Mutations in a minibinder against a Pseudoalteromonas GTPase

The target is an EF-Tu/IF-2/RF-3 family GTPase from Pseudoalteromonas, possibly a single domain of it.

Target sequence: KVWEDKIVELAEALDSYIPEPERDIDKPFIMPIEDVFSIQGRGTVVTGRVEAGIINVNDEVEIVGIKETTKTTCTGVEMFRKLLDEGRAGENIGALLRGTKRDEVERGQVLAAPGTITPHTKFEAE

Starting minibinder sequence: SRLADLKRLFARLEQVKNLKELRDFRAYFYSEMERLGIDPEEAVEDYNEESELVAIILFRMIMFHPDFEAEERQ

Predicted complex (target, then binder):
Amino acid sequence: KVWEDKIVELAEALDSYIPEPERDIDKPFIMPIEDVFSIQGRGTVVTGRVEAGIINVNDEVEIVGIKETTKTTCTGVEMFRKLLDEGRAGENIGALLRGTKRDEVERGQVLAAPGTITPHTKFEAE
Amino acid sequence: SRLADLKRLFARLEQVKNLKELRDFRAYFYSEMERLGIDPEEAVEDYNEESELVAIILFRMIMFHPDFEAEERQ
Repeated sequence: KVWEDKIVELAEALDSYIPEPERDIDKPFIMPIEDVFSIQGRGTVVTGRVEAGIINVNDEVEIVGIKETTKTTCTGVEMFRKLLDEGRAGENIGALLRGTKRDEVERGQVLAAPGTITPHTKFEAE
Repeated sequence: SRLADLKRLFARLEQVKNLKELRDFRAYFYSEMERLGIDPEEAVEDYNEESELVAIILFRMIMFHPDFEAEERQ
């Protein structure tokens, strides 16, 4: 009864509360890689949920973690049968990576904007 | 032109609504690739508008139903 009103008030506050300091979309692009699919001879598709930032078609991105960092270009973004010009934080997308072979990318790596992780760090930084 | 034909293929793919139509489109796509002299499975040295459009079409087919495309490649 009174409890119900408090629960609704809290839910509404949480729904309307937007983290004011910095939105995920304003941060550098980061997307953990969940699945990897090969386009034989033409590149690799990676899927995941964009954790921060925005990836645009034709953006240069880095594949980071587990293996040596490599660079590639995102040439396509898609979300559930919709080809998009961009993928934003909070969205589950597929990203087409130009010229990357299947064995150069694996689940558990992270797709990130260039310079988000510096060239000579293997992330021993604490 | 090859580019114009590729753009028509892409537009046709956007009209695919189910797996049956996807299978038909895929067969048509590979037939058109052969007619246009394009090998969609061969490595591309030039990343020009045509080669990228082929990659986008393949990308869209994968994203339509990833499990179907993986199974079909078996």

Every structure and outcome described here was predicted by computation, and none was measured.

1. The first variant combined Phe10→Trp in binder helix 1 with Phe59→His in helix 3. Phe10 had rested on target Leu83, while Phe59 had filled a largely nonpolar patch of the target that included Val45, Val77, Leu83, Gly94, Ala95 and Leu96. The variant scored below the starting design, and no reliable binding arrangement emerged. A polar histidine probably suited that patch poorly, although the bulkier tryptophan may also have contributed.

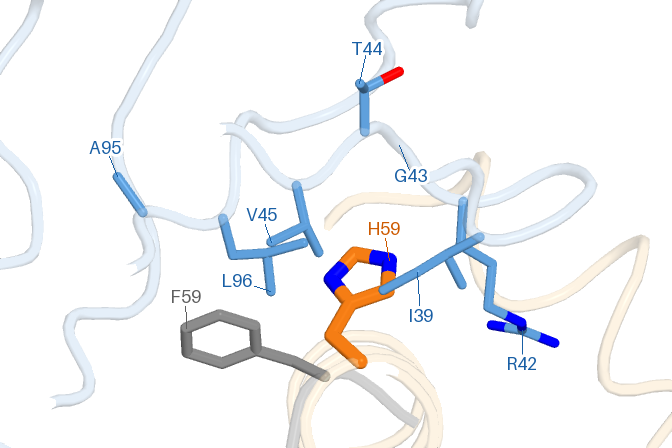
Phe59→His overlaid on the earlier design's pose near target Val45, Ala95 and Leu96, with the old side chain gray, the new one orange and target residues blue. These views use one predicted model apiece and draw its polar contacts as dashes; a bond that most other predictions lack is treated as absent in the text.

2. Glu42→Gln removed a charge from a binder loop residue that only grazed target Gly41 and Arg42. The score was essentially unchanged, and the starting design was retained. Glutamine made the same marginal contacts, suggesting that this charge mattered little. Elsewhere, a backbone hydrogen bond between binder Lys17 and target Arg81 disappeared without evident cost.

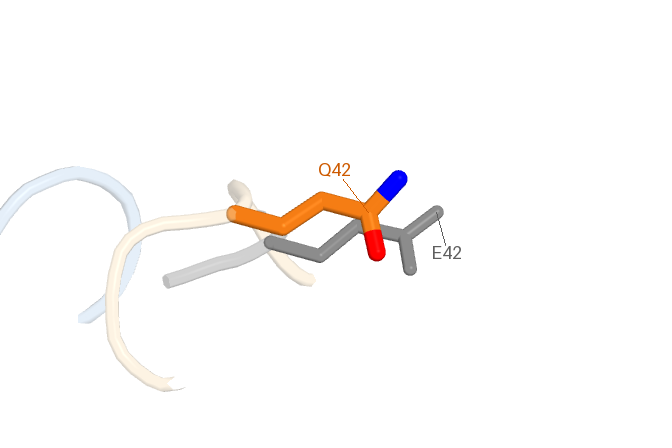
Glu42→Gln, with no target residue near enough to be drawn.

3. Glu52→Met replaced a helix 3 residue that formed a salt bridge with target Arg98. The mutation was predicted to destabilize the complex. The binder could not be placed with confidence, plausibly because neutral methionine offered the arginine no opposite charge.

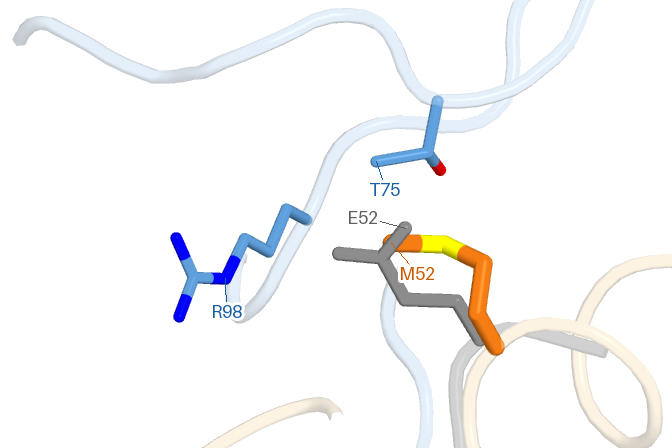
Glu52→Met beside target Thr75 and Arg98.

4. Ala55→Met and Leu58→Tyr enlarged two helix 3 side chains, which had lain against target Arg42 and Ile39, respectively. This variant came out behind in the prediction. Its position on the target was uncertain. Crowding was a possible cause, but it could not be assigned to either mutation.

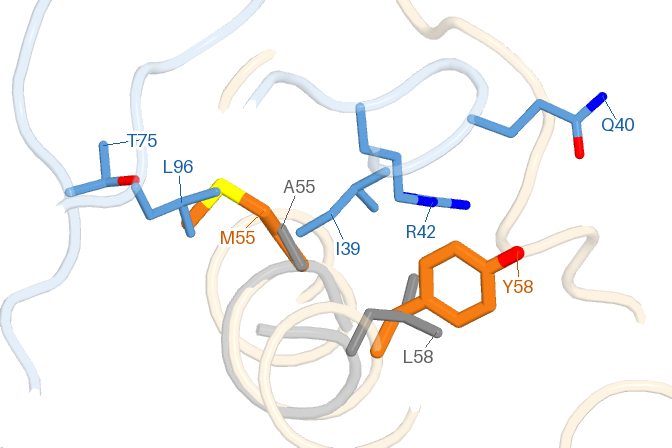
Ala55→Met and Leu58→Tyr overlaid on the earlier design's pose near target Ile39, Gln40 and Arg42.

5. Phe59→Leu put an aliphatic side chain in place of the binder ring that sat among target Val45, Gly94, Ala95, Leu96 and their neighbours. The variant was far inferior by the score and had no dependable docking geometry. Since leucine is also hydrophobic, the patch seemed to need the size and flat shape of the ring as well.

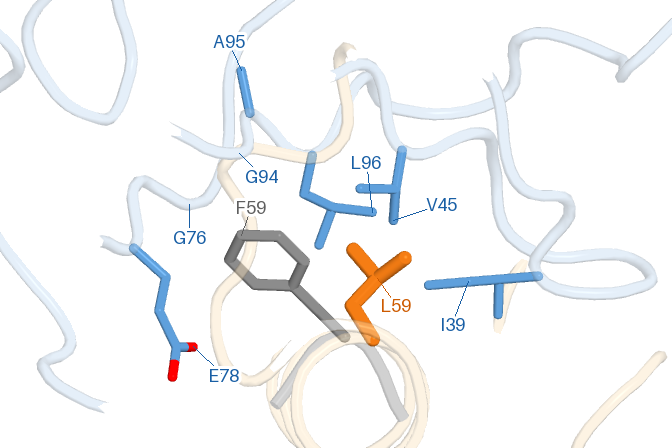
Phe59→Leu overlaid on the earlier design's pose near target Val45, Gly94, Ala95 and Leu96.

6. Glu41→Leu, at a binder loop position that brushed target Gln40 and Gly41, was paired with Phe59→His at the nonpolar patch. The pair scored far below the starting design, and the model did not settle on a convincing complex. Histidine was the likelier culprit, given the sensitivity of position 59, but this variant did not separate the two mutations.

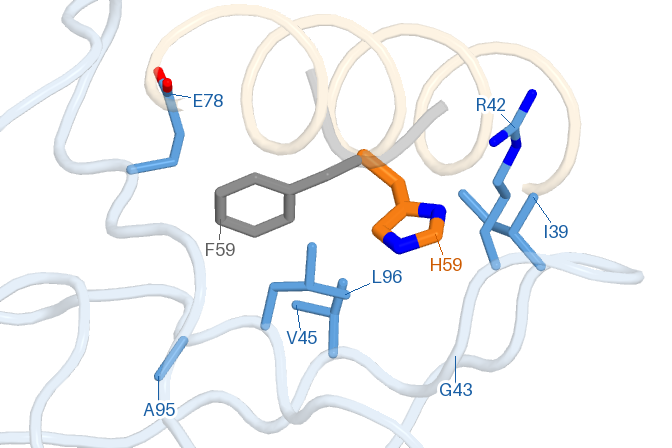
Phe59→His near target Ile39, Val45, Ala95 and Leu96.

7. Leu58→Phe introduced an aromatic ring where the binder's leucine had leaned on target Ile39. The variant was inferior by the score, with no trustworthy placement. Together with the tyrosine in variant 4, this suggested that a large, rigid ring fitted poorly beside Ile39.

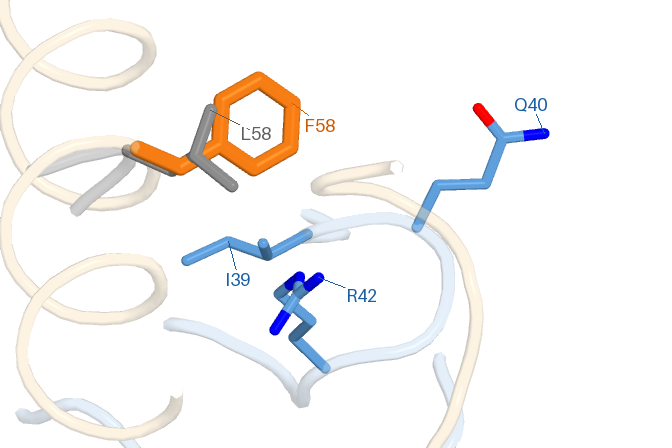
Leu58→Phe overlaid on the earlier design's pose near target Ile39, Gln40 and Arg42.

8. Glu41→Gly and Asp67→Ser removed two acidic side chains from the binder. Glu41 had only skimmed target Gln40 and Gly41, and Asp67 in helix 3 had no persistent contact. The modelled interface improved greatly, and this variant became the best design so far, with both mutations carried forward. The new glycine hardly touched Gln40, but Ser67 hydrogen-bonded to target Arg81 and packed against it. Binder Phe68 also settled against Arg81, and binder Glu71 formed a salt bridge with it, while the Lys17 backbone bond was lost. The small, neutral serine may have let this end of the helix gather around the arginine, though neither mutation was tested alone.

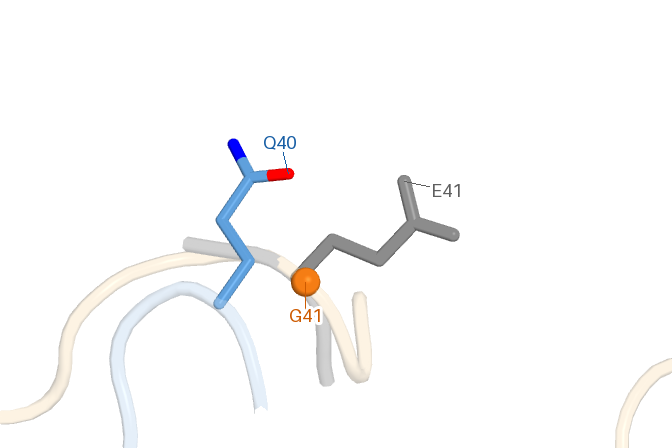
Glu41→Gly beside target Gln40.

9. Tyr47→Phe altered a binder loop residue lying on target Arg98, and Ala55→Asp altered the helix 3 residue against target Arg42. The combination came out far behind the best design so far in the prediction. Phe47 still lay on Arg98, and Asp55 gained a salt bridge with Arg42. However, binder Asp39 lost its backbone hydrogen bond to Arg42, and Ser67 let go of Arg81. The new charge pair may have disturbed existing contacts, although the missing tyrosine hydroxyl could also have mattered.

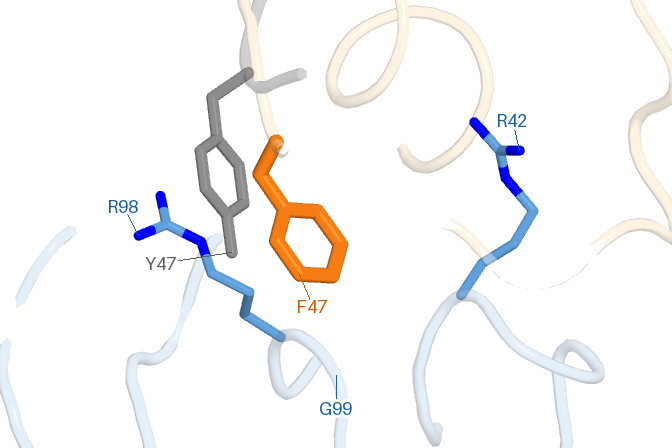
Tyr47→Phe near target Arg42, Arg98 and Gly99.

10. Lys20→Arg exchanged one basic residue for another in binder helix 2, at a position with no lasting target contact. It was predicted to destabilize the complex severely. Arg20 also stayed clear of the target, yet the hydrogen bond from binder Ser67 to target Arg81 vanished. The contacts did not explain how this conservative mutation had so large an effect.

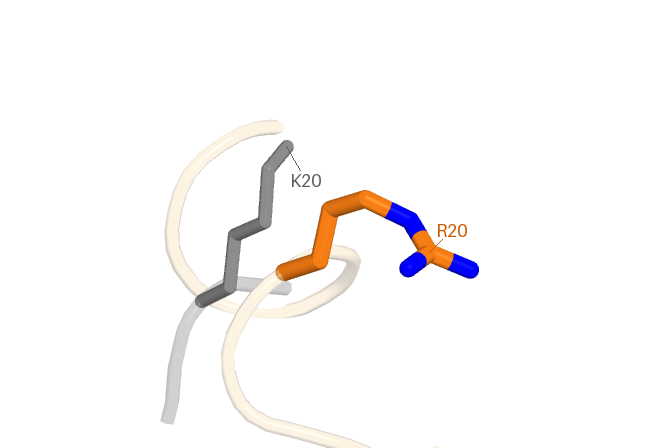
Lys20→Arg, with no target residue within drawing range.

11. Phe68→Arg replaced the helix 3 ring that lay against target Arg81. The modelled interface deteriorated sharply. Arg68 found no steady partner, and binder Ser67 lost its contacts with Arg81, although the Lys17 backbone bond returned. An aromatic face can pack well on an arginine, whereas a second positive charge was probably repelled.

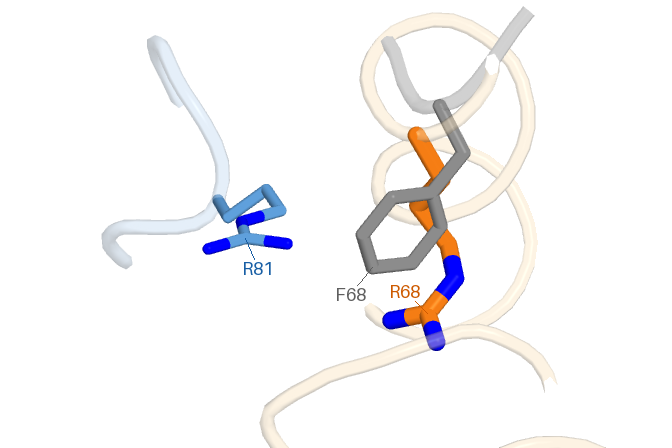
Phe68→Arg near target Arg81.

12. Leu58→Ile changed the branching of the binder side chain touching target Ile39. The variant scored about level with the best design so far, which kept its leucine. Isoleucine preserved the contact, so the site appeared to accept either aliphatic shape of this size more readily than a ring.

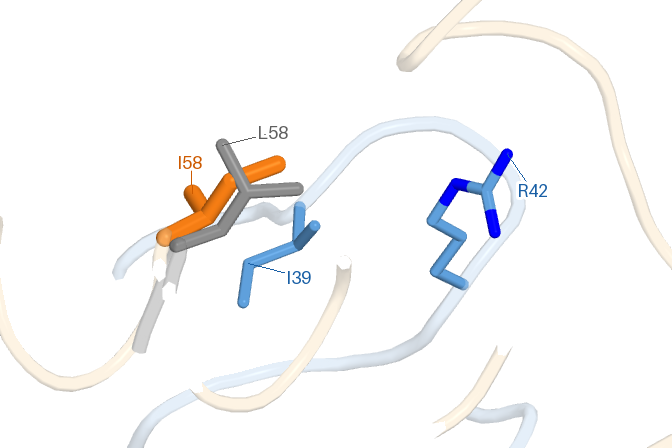
Leu58→Ile beside target Ile39 and Arg42.

13. Val44→Thr was combined with Phe68→Trp. In the binder loop, Val44 had made a backbone-to-backbone hydrogen bond with target Gly41 and packed on Arg42, while Phe68 had contacted target Arg81. The variant scored far below the best design so far. Thr44 barely reached its former partners, and both Trp68 and Ser67 disengaged from Arg81. A new hydrogen bond from binder Ser51 to Arg42 did not compensate. The more polar threonine, the larger ring or both may have been responsible.

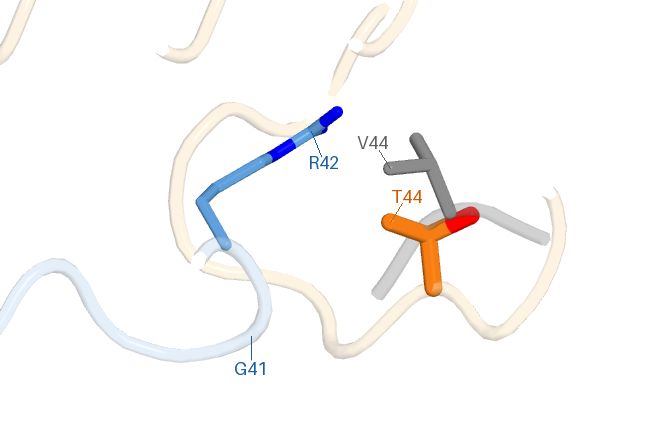
Val44→Thr near target Gly41 and Arg42.

14. Met63→Ile and Phe64→Leu changed adjacent helix 3 residues. Met63 had reached target Thr47, Glu78 and Gly94, and Phe64 had flanked target Arg81. By the score, the result was much inferior. Ile63 touched Val45 and Glu78, and Leu64 remained against Arg81. Binder Ile56 gained contact with target Leu83, while Ser67 traded its packing on Arg81 for a backbone hydrogen bond. The shorter reach of isoleucine or the loss of the ring may have loosened the fit.

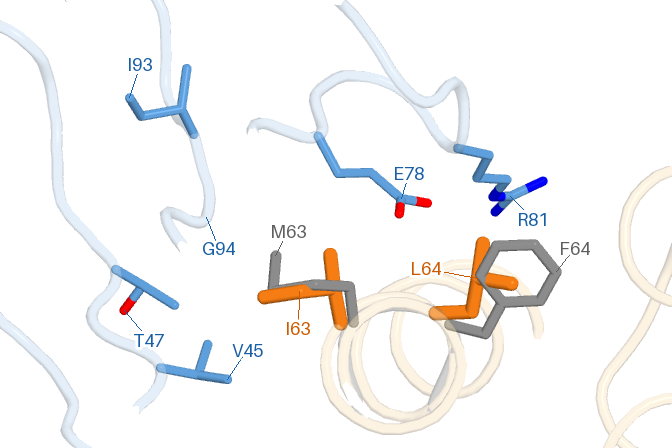
Met63→Ile and Phe64→Leu near target Val45, Thr47, Glu78, Arg81 and Gly94.

15. Phe59→Tyr added a hydroxyl to the binder ring in the nonpolar patch, and Arg60→His changed its neighbour. Arg60 had formed a salt bridge with target Glu78, hydrogen-bonded to the Arg81 backbone and packed on Glu78 and Leu83. The mutations were predicted to destabilize the complex greatly, and no credible pose was found. Burying a hydroxyl and giving up a charge pair were both plausible costs.

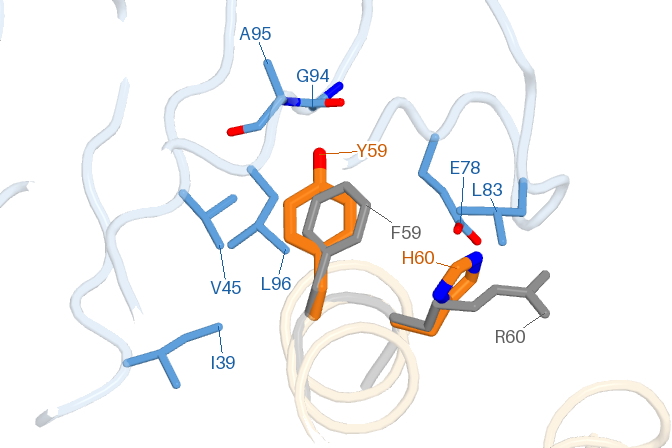
Phe59→Tyr and Arg60→His overlaid on the earlier design's pose near target Val45, Glu78, Leu83 and Leu96.

16. Arg60→His was next made alone, replacing the binder's link to target Glu78, Arg81 and Leu83. It came out far behind in the prediction. His60 hydrogen-bonded to Glu78 and touched Arg81 and Lys82, but the salt bridge and the bond to the Arg81 backbone were gone, as was the Ser67 hydrogen bond. Short and mostly neutral, histidine apparently could not match arginine's reach and charge. This mutation alone could therefore have accounted for much of the loss in variant 15.

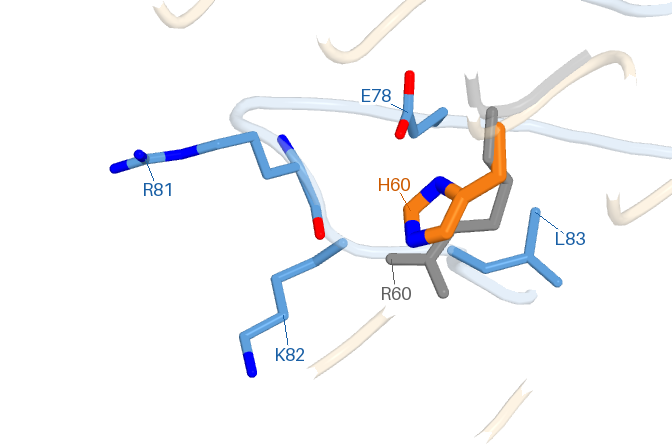
Arg60→His near target Glu78, Arg81, Lys82 and Leu83.

17. Pro66→Leu changed a helix 3 residue that had touched target Phe37 in the starting design but had no consistent contact in the best design so far. The mutation was predicted to stabilize the complex and was carried forward. Leu66 packed against Phe37, probably because its longer nonpolar side chain could reach the ring. Removing a proline may also have steadied the helix just before Ser67 and Phe68.

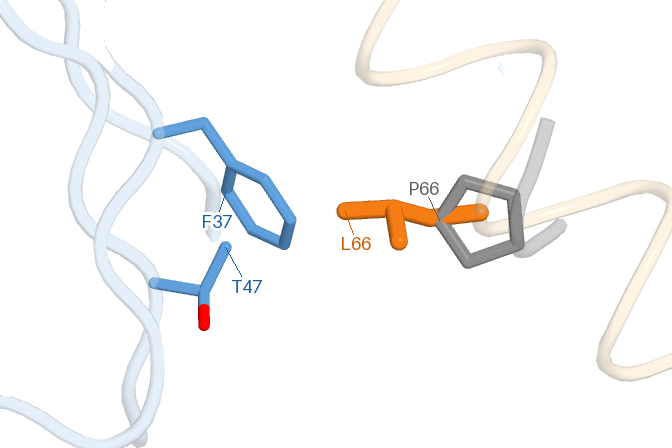
Pro66→Leu near target Phe37 and Thr47.

18. Gly41→Glu restored the binder's original residue where glycine had grazed target Gln40 and Gly41, and Tyr47→Pro removed the ring lying on target Arg98. The variant scored about the same as the best design so far and was not adopted. Glu41 packed on Gln40, Pro47 made no regular contact, and binder Val44 lost its hold on target Gly41 and Arg42. Unless opposing effects cancelled, neither the glycine nor the tyrosine was essential, which hinted that Ser67 had supplied most of the gain in variant 8.

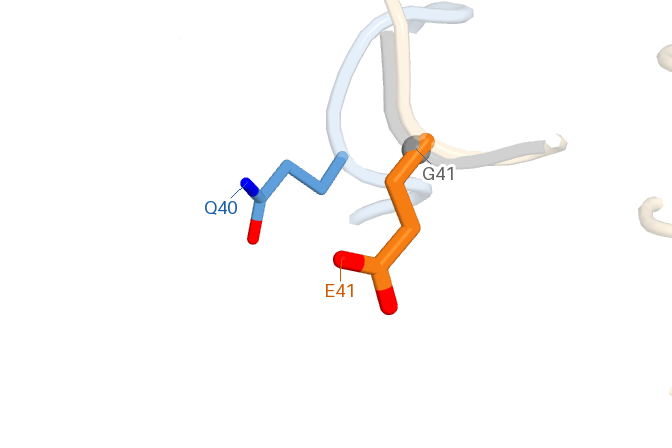
Gly41→Glu beside target Gln40.

The best design overall was variant 17, which carried Glu41→Gly, Pro66→Leu and Asp67→Ser. It scored far above the starting design, and its interface was predicted with confidence.

Final sequence: SRLADLKRLFARLEQVKNLKELRDFRAYFYSEMERLGIDPGEAVEDYNEESELVAIILFRMIMFHLSFEAEERQ

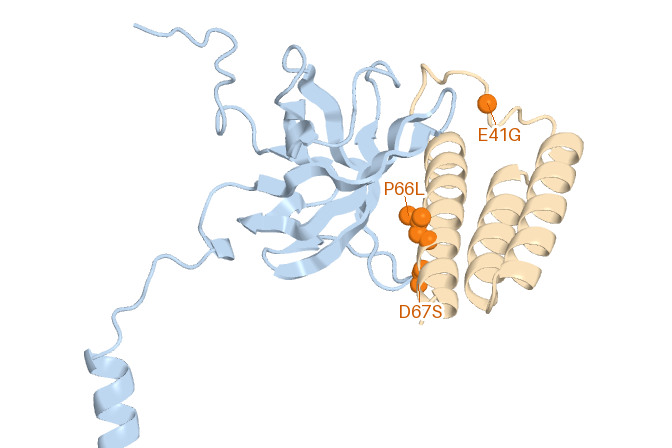
The final complex, with the target pale blue, the binder pale orange and the side chains that differ from the start as orange spheres.

For this target, the predictions favored an interface carried mainly by binder helix 3. At its centre, they favored phenylalanine at position 59 in the patch around target Val45, Gly94 and Leu96. Beside it, they preferred a long, positive arginine at 60 for target Glu78 and an acidic residue at 52 for target Arg98. Medium-sized aliphatic side chains suited the neighbouring nonpolar residues: leucine or isoleucine at 58 for target Ile39, and leucine at 66 for target Phe37. Target Arg81 was best accommodated by binder Phe64, Ser67, Phe68 and Glu71, which combined aromatic packing, a hydrogen bond and a salt bridge. Binder Val44, Ala55, Met63 and Phe64 also seemed worth keeping, though each was changed only alongside another residue.

The predictions disfavored replacing Phe59 with a smaller or more polar residue, a ring at 58, methionine at 52, histidine at 60 and a positive charge at 68. Binder loop positions 41 and 42 appeared more tolerant. Arginine at 20 was also disfavored despite making no steady target contact, so even conservative mutations away from the interface needed checking.